The binder covered a surface of the target where a helix lies alongside the exposed edge of a β-sheet, a patch of isoleucine, leucine and valine side chains bordered by lysines and aspartates. The target was a HicB family antitoxin from a type II toxin-antitoxin system of Bacillota, and the binder was a 64-residue minibinder with three helices. All structures and effects on binding described here were computed, and none was measured in an experiment.

Target sequence: MKNNSYVYPAILSYESDGISIEFPDLPGCLPCANNIDEAIKNSKEAMALHLYDLEESNKEIPEPSSIDNIKLEKNETLLLVKVNMSLFRDDILNGKKEAPPPCTAGEDFKTVNPPHSS

Starting binder: SMREDIKKVTIDEVKEEIKDYPEEKQERIIKKAEELFDEEFEEAEKLGYAVVVPDALDLIEKAQ

Co-folded model of the target and the binder:
């Protein structure tokens, strides 16, 4: 589907050594950051790349969870991240950005691989 | 604040995407994008969302 904007919740977890980010609806979309500015940028880029990969692979796009169903811990913040995919796709087609790698490169959820720096 | 952090990141992305435009055009787009950011952020707050991250490319499109 072309020309769609997507909106998904992202959970930022503030930890002693940085910020971990997860999208409840996008398994494997797990960026991290050292500060809030980086977390915002990485969340948008990771979400866009993950969705682009799903689209190009003709996979079903998950429905976004309702924010009412998301429970946060005290060290967590909920961002509602919006991405305009039509403009993102144009940037890729014009050579402004490389096509995203598959988001499963070393993130295999079927194995015991903790999301730590390794 | 979180709003200020998100706005800075978003508007910086707008500036980067339009850096090749004439300076007067850049200024107009940036000013409009800041207004559009505020509208979207405030609407999300009214709906009970604490933090929305508007899309910089979408703001540029709407600002033109």
């Amino acid at each position: 589907m072309k020309n769609n904007s997507y909106v998904y919740p992202a959970i930022l977890s503030y930890e002693s050594d940085g910020i971990s980010i997860e999208f409840p609806d996008l398994p494997g979309c797990l960026p991290c950051a050292n500060n809030i500015d980086e977390a915002i940028k990485n969340s948008k880029e990771a979400m866009a790349l993950h969705l682009y990969d799903l689209e190009e692979s003709n996979k079903e796009i998950p429905e976004p969870s309702s924010i009412d169903n998301i429970k946060l811990e005290k060290n967590e913040t909920l961002l509602l991240v919006k991405v305009n995919m039509s403009l993102f796709r144009d940037d890729i087609l014009n050579g402004k950005k490389e096509a995203p790698p598959p988001c499963t490169a070393g993130e295999d959820f079927k194995t015991v691989n903790p999301p730590h720096s390794s | 604040s979180m709003r200020e952090d998100i706005k800075k990141v978003t508007i910086d992305e707008v500036k980067e995407e339009i850096k090749d435009y004439p300076e007067e055009k850049q200024e107009r787009i940036i000013k409009k994008a800041e207004e559009l950011f505020d509208e979207e952020f405030e609407e999300a707050e009214k709906l009970g969302y604490a933090v929305v991250v508007p899309d910089a490319l979408d703001l540029i499109e709407k600002a033109q």

In the starting model, the binder's first helix lay against target I36, D37, I40, K41 and K44. The loop after its second helix ran along the target strand from L79 to N84, and its third helix began near target L87. Each candidate was made from the incumbent, the best design up to that point, and compared with it. Mutations always refer to the binder.

The first candidate was L57E, at a leucine in the third helix that rested on target L87. It ranked far lower than the starting design, and no reliable bound arrangement was predicted. A carboxylate probably made a poor partner for the target leucine, giving up a hydrophobic contact and being costly to strip of water.

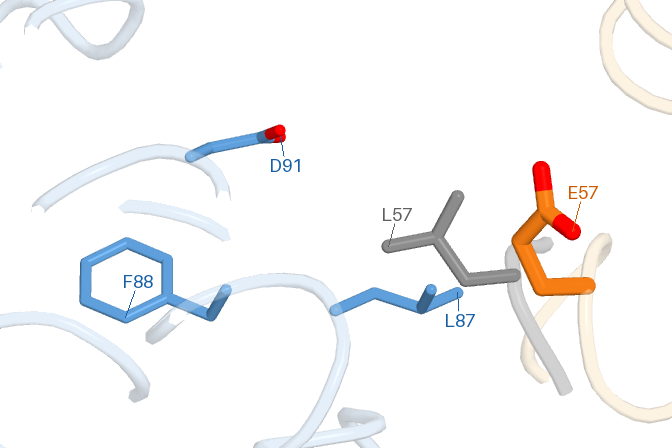
L57E beside target L87, F88 and D91, with the old side chain in gray, the new one in orange and the target's residues in blue. The close-ups each come from a single predicted structure, whose polar contacts are dashed; a bond that most other predictions lack is treated as absent in the text.

V53L+D55H changed two loop residues. Binder V53 touched target K44, L79 and V81 and formed backbone hydrogen bonds with L80 and K82, while binder D55 lay against target K82, V83 and N84 and hydrogen-bonded to the N84 backbone. Predicted affinity fell sharply, and the binder's placement became uncertain. Either larger side chain might have pushed the loop off the strand, but their effects could not be separated.

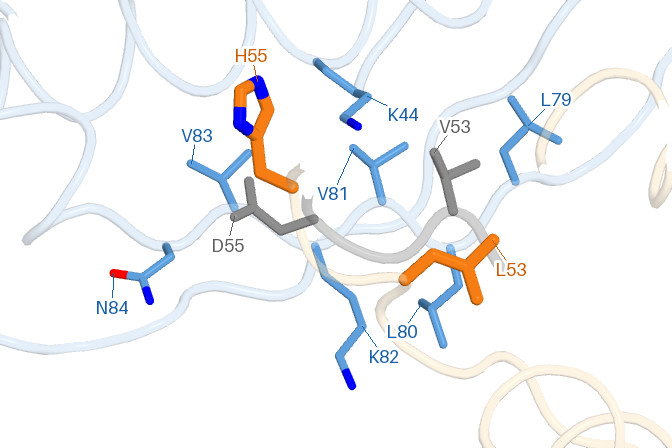
V53L+D55H overlaid on the incumbent's pose, with target K44 and the strand from L79 to N84.

E17R reversed a charge in the first helix, where the glutamate sat close to the similarly charged target D91. The candidate ranked about level with the incumbent and was not kept. The arginine formed a salt bridge with D91 but also came near target K97, so it may have exchanged one repulsion for another.

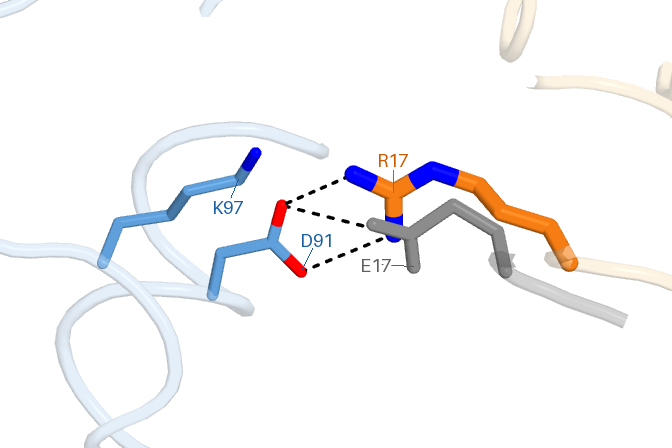
E17R with target D91 and K97.

D55R replaced only the loop aspartate that bonded to the backbone of target N84. It was predicted to be severely damaging, and the complex could not be modelled with confidence. Aspartate can accept a hydrogen bond from a backbone amide at short range, a job for which the long, positive arginine was presumably unsuited.

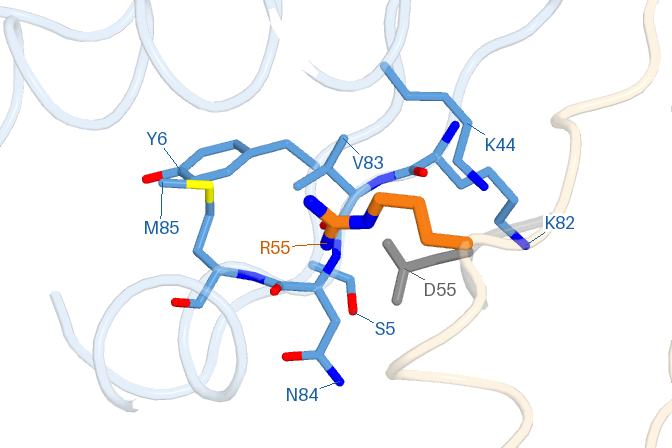
D55R superimposed on the incumbent's pose, among target residues including K44, K82, V83 and N84.

V53Y put an aromatic ring in place of the valine seated among target K44, L79 and V81. This candidate scored far below the incumbent and gave no dependable contacts. With the two backbones hydrogen-bonded at this point, the side chain probably had little room, and valine also favors the extended shape that such pairing needs.

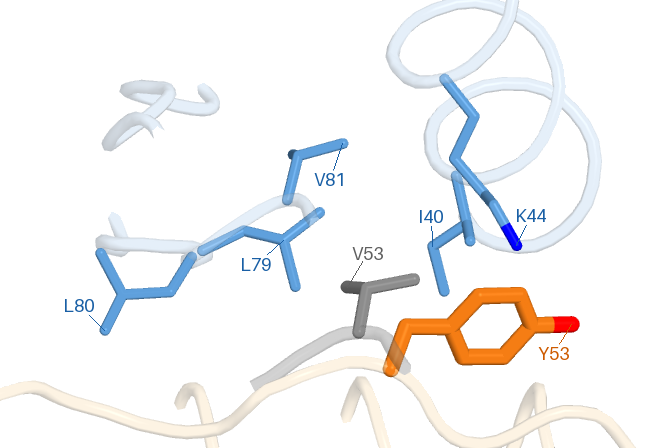
V53Y with target I40, K44, L79, L80 and V81.

In the first helix, V9N altered a valine that leaned on target D37, I40 and K41. The mutation was predicted to weaken binding, and it left the docking in doubt. Asparagine is not much larger than valine, so the likely problem was a polar amide facing I40 and the aliphatic part of K41.

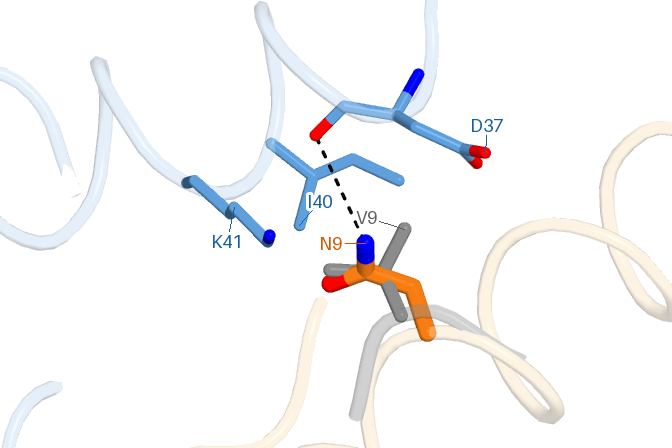
V9N facing target D37, I40 and K41.

E13D+V53Y combined the tyrosine at the strand-pairing valine with a shortening of binder E13, which lay against target K44 and formed a salt bridge with it. The pair ranked much lower, without a trustworthy model of the complex. V53Y had already caused a large drop alone, so little could be learned about the aspartate.

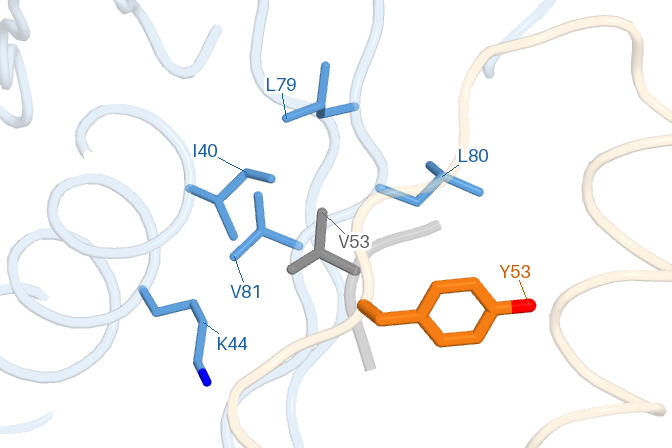
The V53Y mutation of E13D+V53Y, near target I40, K44, L79 and V81.

A56M enlarged an alanine in the third helix that only grazed target K44. Predicted affinity fell. The methionine made no more of that contact than the alanine had. Elsewhere, binder D58 gained a salt bridge with target K82, while binder E40 and V52 stopped packing against that lysine. The added bulk seemed to disturb its neighbors without contributing useful surface.

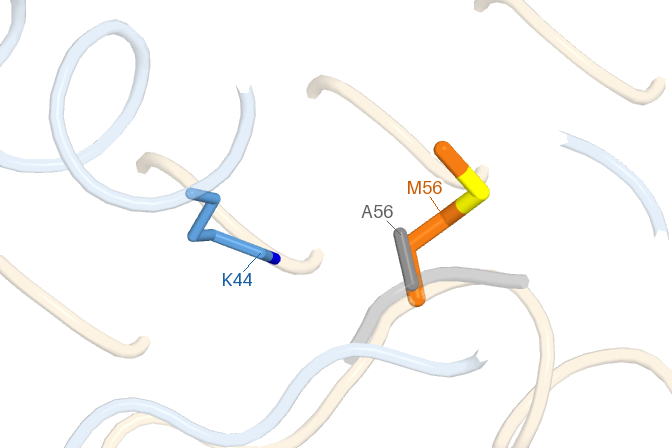
A56M next to target K44.

E40W exchanged a second-helix glutamate that both touched target K82 and paired with its charge. It scored below the incumbent, and the prediction did not settle on a convincing binding mode. Loss of the salt bridge was a plausible cause, as was the size of the indole ring.

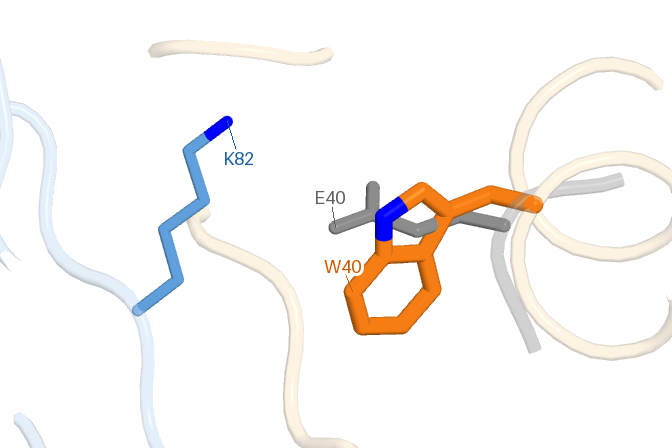
E40W alongside target K82.

I6L+E13Y changed two residues on the first helix, the isoleucine that met target I40 and the glutamate paired with target K44. Together they were predicted to weaken binding greatly, and no new contacts could be assigned with confidence. The missing charge, the tyrosine's bulk or the altered branching at position 6 could each have contributed.

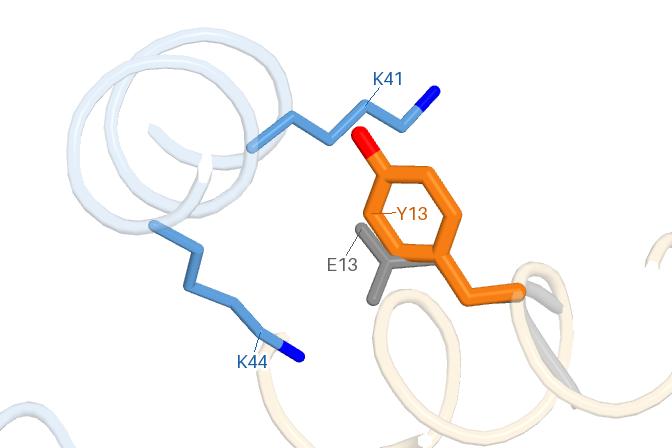
The E13Y mutation of I6L+E13Y, placed on the incumbent's pose with target K41 and K44.

D55T tried a small, neutral polar residue in place of the aspartate beside target K82, V83 and N84. The candidate ranked far lower and could not be positioned reliably. Since threonine fared as poorly as arginine, excess size was unlikely to be the whole explanation. The site appeared to depend on the charge or hydrogen-bonding geometry of aspartate.

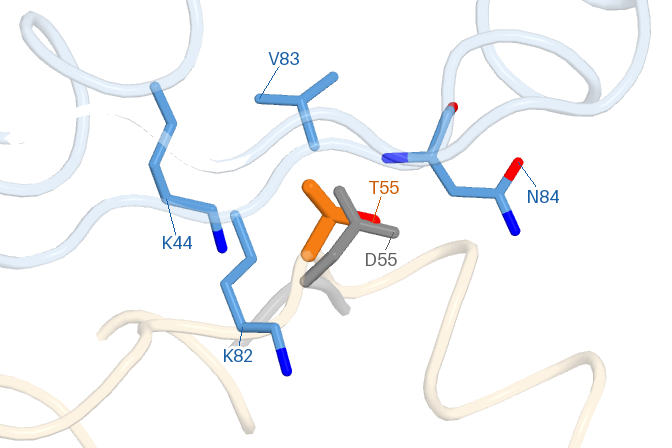
D55T overlaid on the incumbent's pose, with target K44, K82, V83 and N84.

D5F replaced a first-helix aspartate that touched target I36 and sat near the negative charge of target D37. It was predicted to be damaging, with the binder's position unresolved. Any relief from charge repulsion was apparently outweighed, perhaps because a large, wholly nonpolar ring suited this partly polar edge poorly.

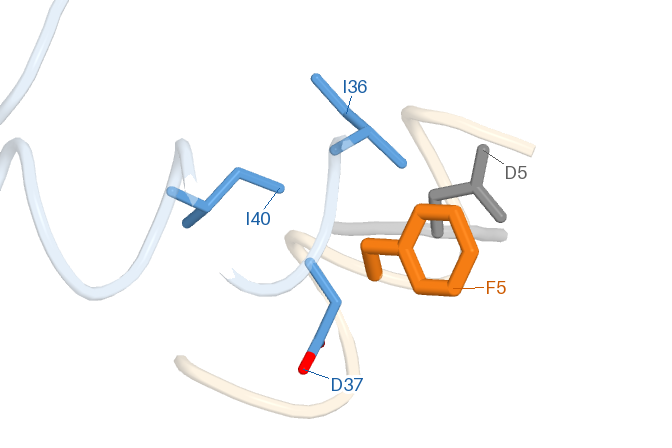
D5F near target I36, D37 and I40.

D58E added one methylene to a third-helix aspartate that contacted and hydrogen-bonded to target N84. Predicted affinity rose sharply, and this candidate replaced the starting design as the incumbent. The glutamate hydrogen-bonded to target S5 and formed a salt bridge with target K82, while binder L57 gained a contact with target D91. Longer reach may have helped seat the third helix, and glutamate is also generally a better helix former than aspartate.

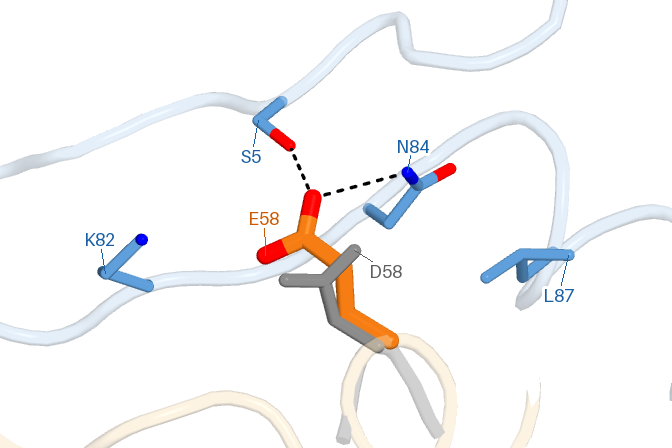
D58E with target S5, K82, N84 and L87.

On the D58E background, V51P changed a loop valine that rested on target L79 and shared a backbone hydrogen bond with target L80. It ranked higher and was carried forward. Both interactions survived, which is possible because proline keeps its carbonyl acceptor despite lacking an amide hydrogen. Binder M2 and A50 now also met target L79, and binder V53 reached target I40. The ring may have held the loop in a shape that fitted this hydrophobic patch more closely.

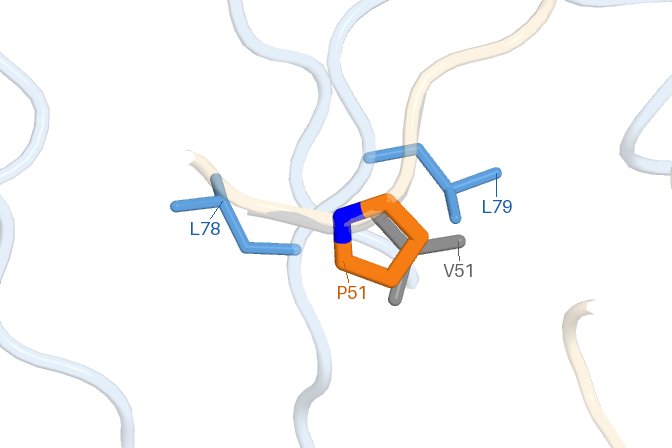
V51P beside target L78 and L79.

E13N+D55Q turned two acids into neutral amides. In the incumbent, E13 was paired with target K44, and D55 touched target V83 and bonded to the backbone of N84. The candidate scored far below it and had no credible docked structure. This agreed with the earlier losses at position 55, although removing the salt bridge at position 13 may have added to the effect.

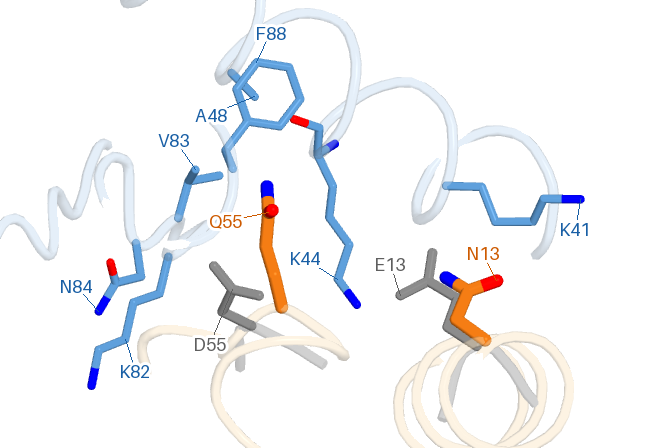
E13N+D55Q superimposed on the incumbent's pose, with target residues including K41, K44, V83 and N84.

D5H+A50P altered the aspartate near target I36 and D37 together with a loop alanine lying on target L78, L79 and L80. The pair was predicted to be advantageous, and both mutations joined D58E and V51P in the incumbent. Binder H5 kept the I36 contact and hydrogen-bonded to D37, where like charges had faced each other. Binder P50 kept all three leucines and extended to target I67. Relief of repulsion and a stiffer, better-packed loop were both reasonable explanations, but neither mutation was tested alone.

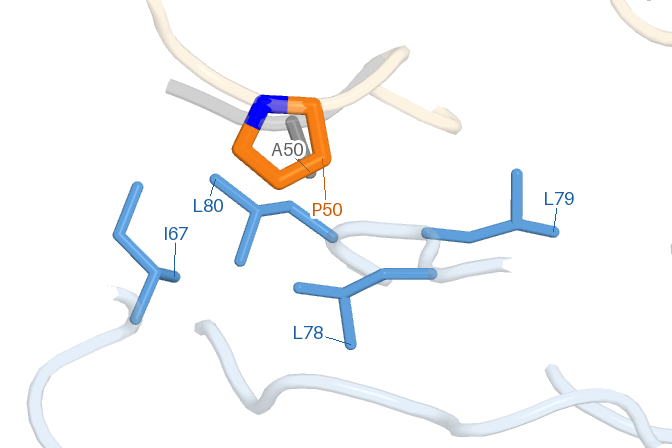
The A50P mutation of D5H+A50P, with target I67, L78, L79 and L80.

V52D introduced a charge at a loop valine that covered target L80. Predicted affinity dropped steeply. The aspartate made only glancing contact with target L80 and K82. Binder Y49 also came away from target I67 and L80, and binder E40 lost its salt bridge with K82. The valine probably supported a small hydrophobic cluster, and placing an acid near a lysine did not make up for it.

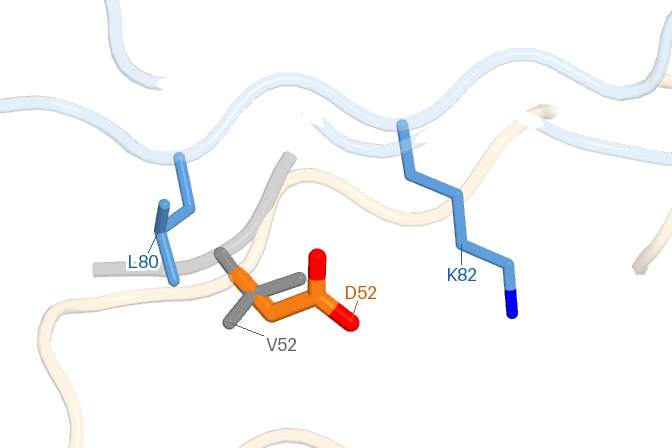
V52D with target L80 and K82.

H5K+P54V replaced the histidine that touched target I36 and bonded to D37, along with a loop proline whose backbone hydrogen-bonded to target K44. The combination was predicted to be tolerated, ranking about the same, and the incumbent stayed. The lysine retained the I36 contact without the hydrogen bond, the valine only brushed K44, and binder D55 lost its packing against target N84. These interactions may have been dispensable, unless one mutation offset the other.

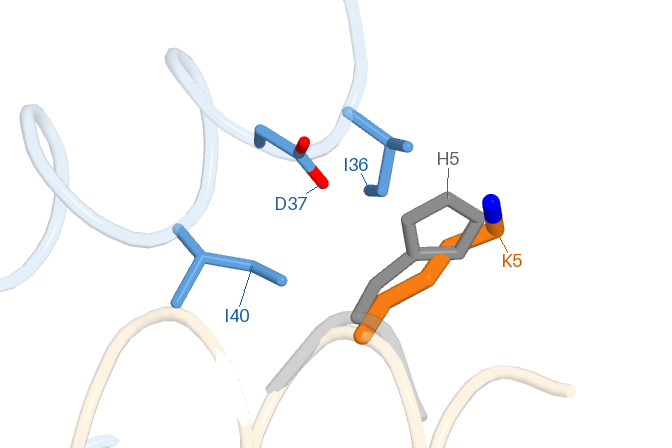
The H5K mutation of H5K+P54V, near target I36, D37 and I40.

E58L removed a glutamate that by then hydrogen-bonded to target S5 and N84, formed a salt bridge with K82, and lay against N84 and L87. Predicted affinity was essentially unchanged, and the mutation was not adopted. The leucine kept only the L87 contact, while binder V52 gained a contact with target K82 and binder K62 no longer sat near that like charge. The polar contacts alone therefore seemed not to explain the earlier gain from D58E. Glutamate and leucine both favor helices and both reached L87, which may have mattered more.

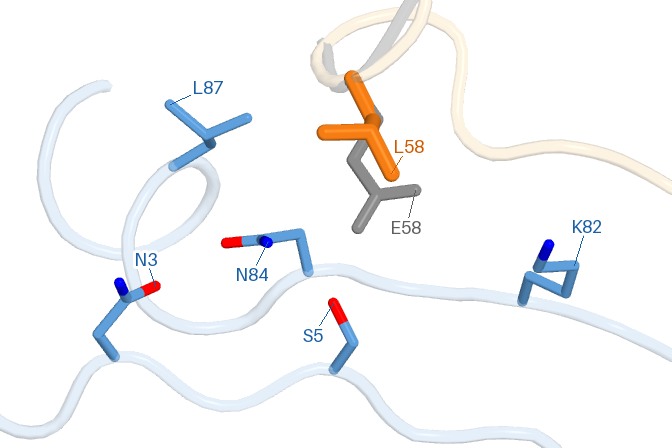
E58L with target N3, S5, K82, N84 and L87.

The best design overall was D5H+A50P+V51P+D58E. It ranked far higher than the starting binder, and its interface was predicted with confidence.

Final binder: SMREHIKKVTIDEVKEEIKDYPEEKQERIIKKAEELFDEEFEEAEKLGYPPVVPDALELIEKAQ

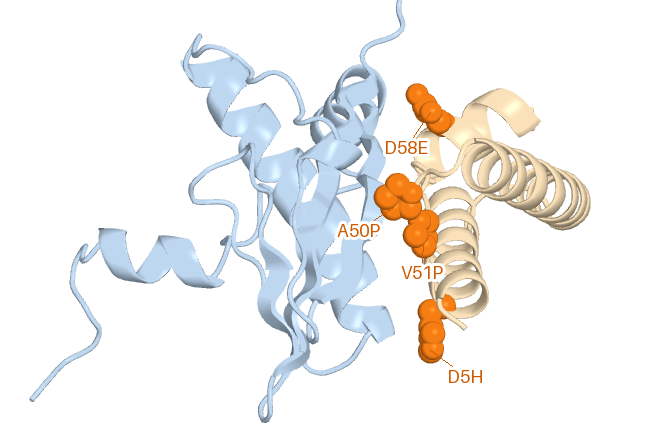
The whole final complex, with the target in pale blue, the binder in pale orange and the side chains changed by D5H+A50P+V51P+D58E as orange spheres.

Taken together, the predictions favored a binder whose loop paired with the backbone of target L80 and K82 and covered that strand with compact hydrophobic side chains. In the binder, this meant valines at 52 and 53 and proline at 51, with proline at 50 supported only as part of a pair. Aspartate was preferred at 55, bonded to the backbone of target N84, and every candidate that replaced it ranked far lower. Near target L87, the predictions favored leucine at binder position 57 and glutamate over aspartate at 58, where leucine did about as well as glutamate.

Along the target helix, they favored a small hydrophobic residue at binder position 9 against target I40. Histidine or lysine appeared acceptable at position 5 near target D37, each on the evidence of a double mutation. Binder E40 was worth keeping opposite target K82, and possibly E13 opposite target K44, though E13 was never changed alone. The changes to avoid were acids at binder positions 52 and 57, a polar amide at 9, large aromatic rings at 5, 40 and 53, and added bulk at 56. A new salt bridge was not enough by itself to raise predicted affinity, and every improved design preserved the loop's backbone pairing and the hydrophobic contacts around it.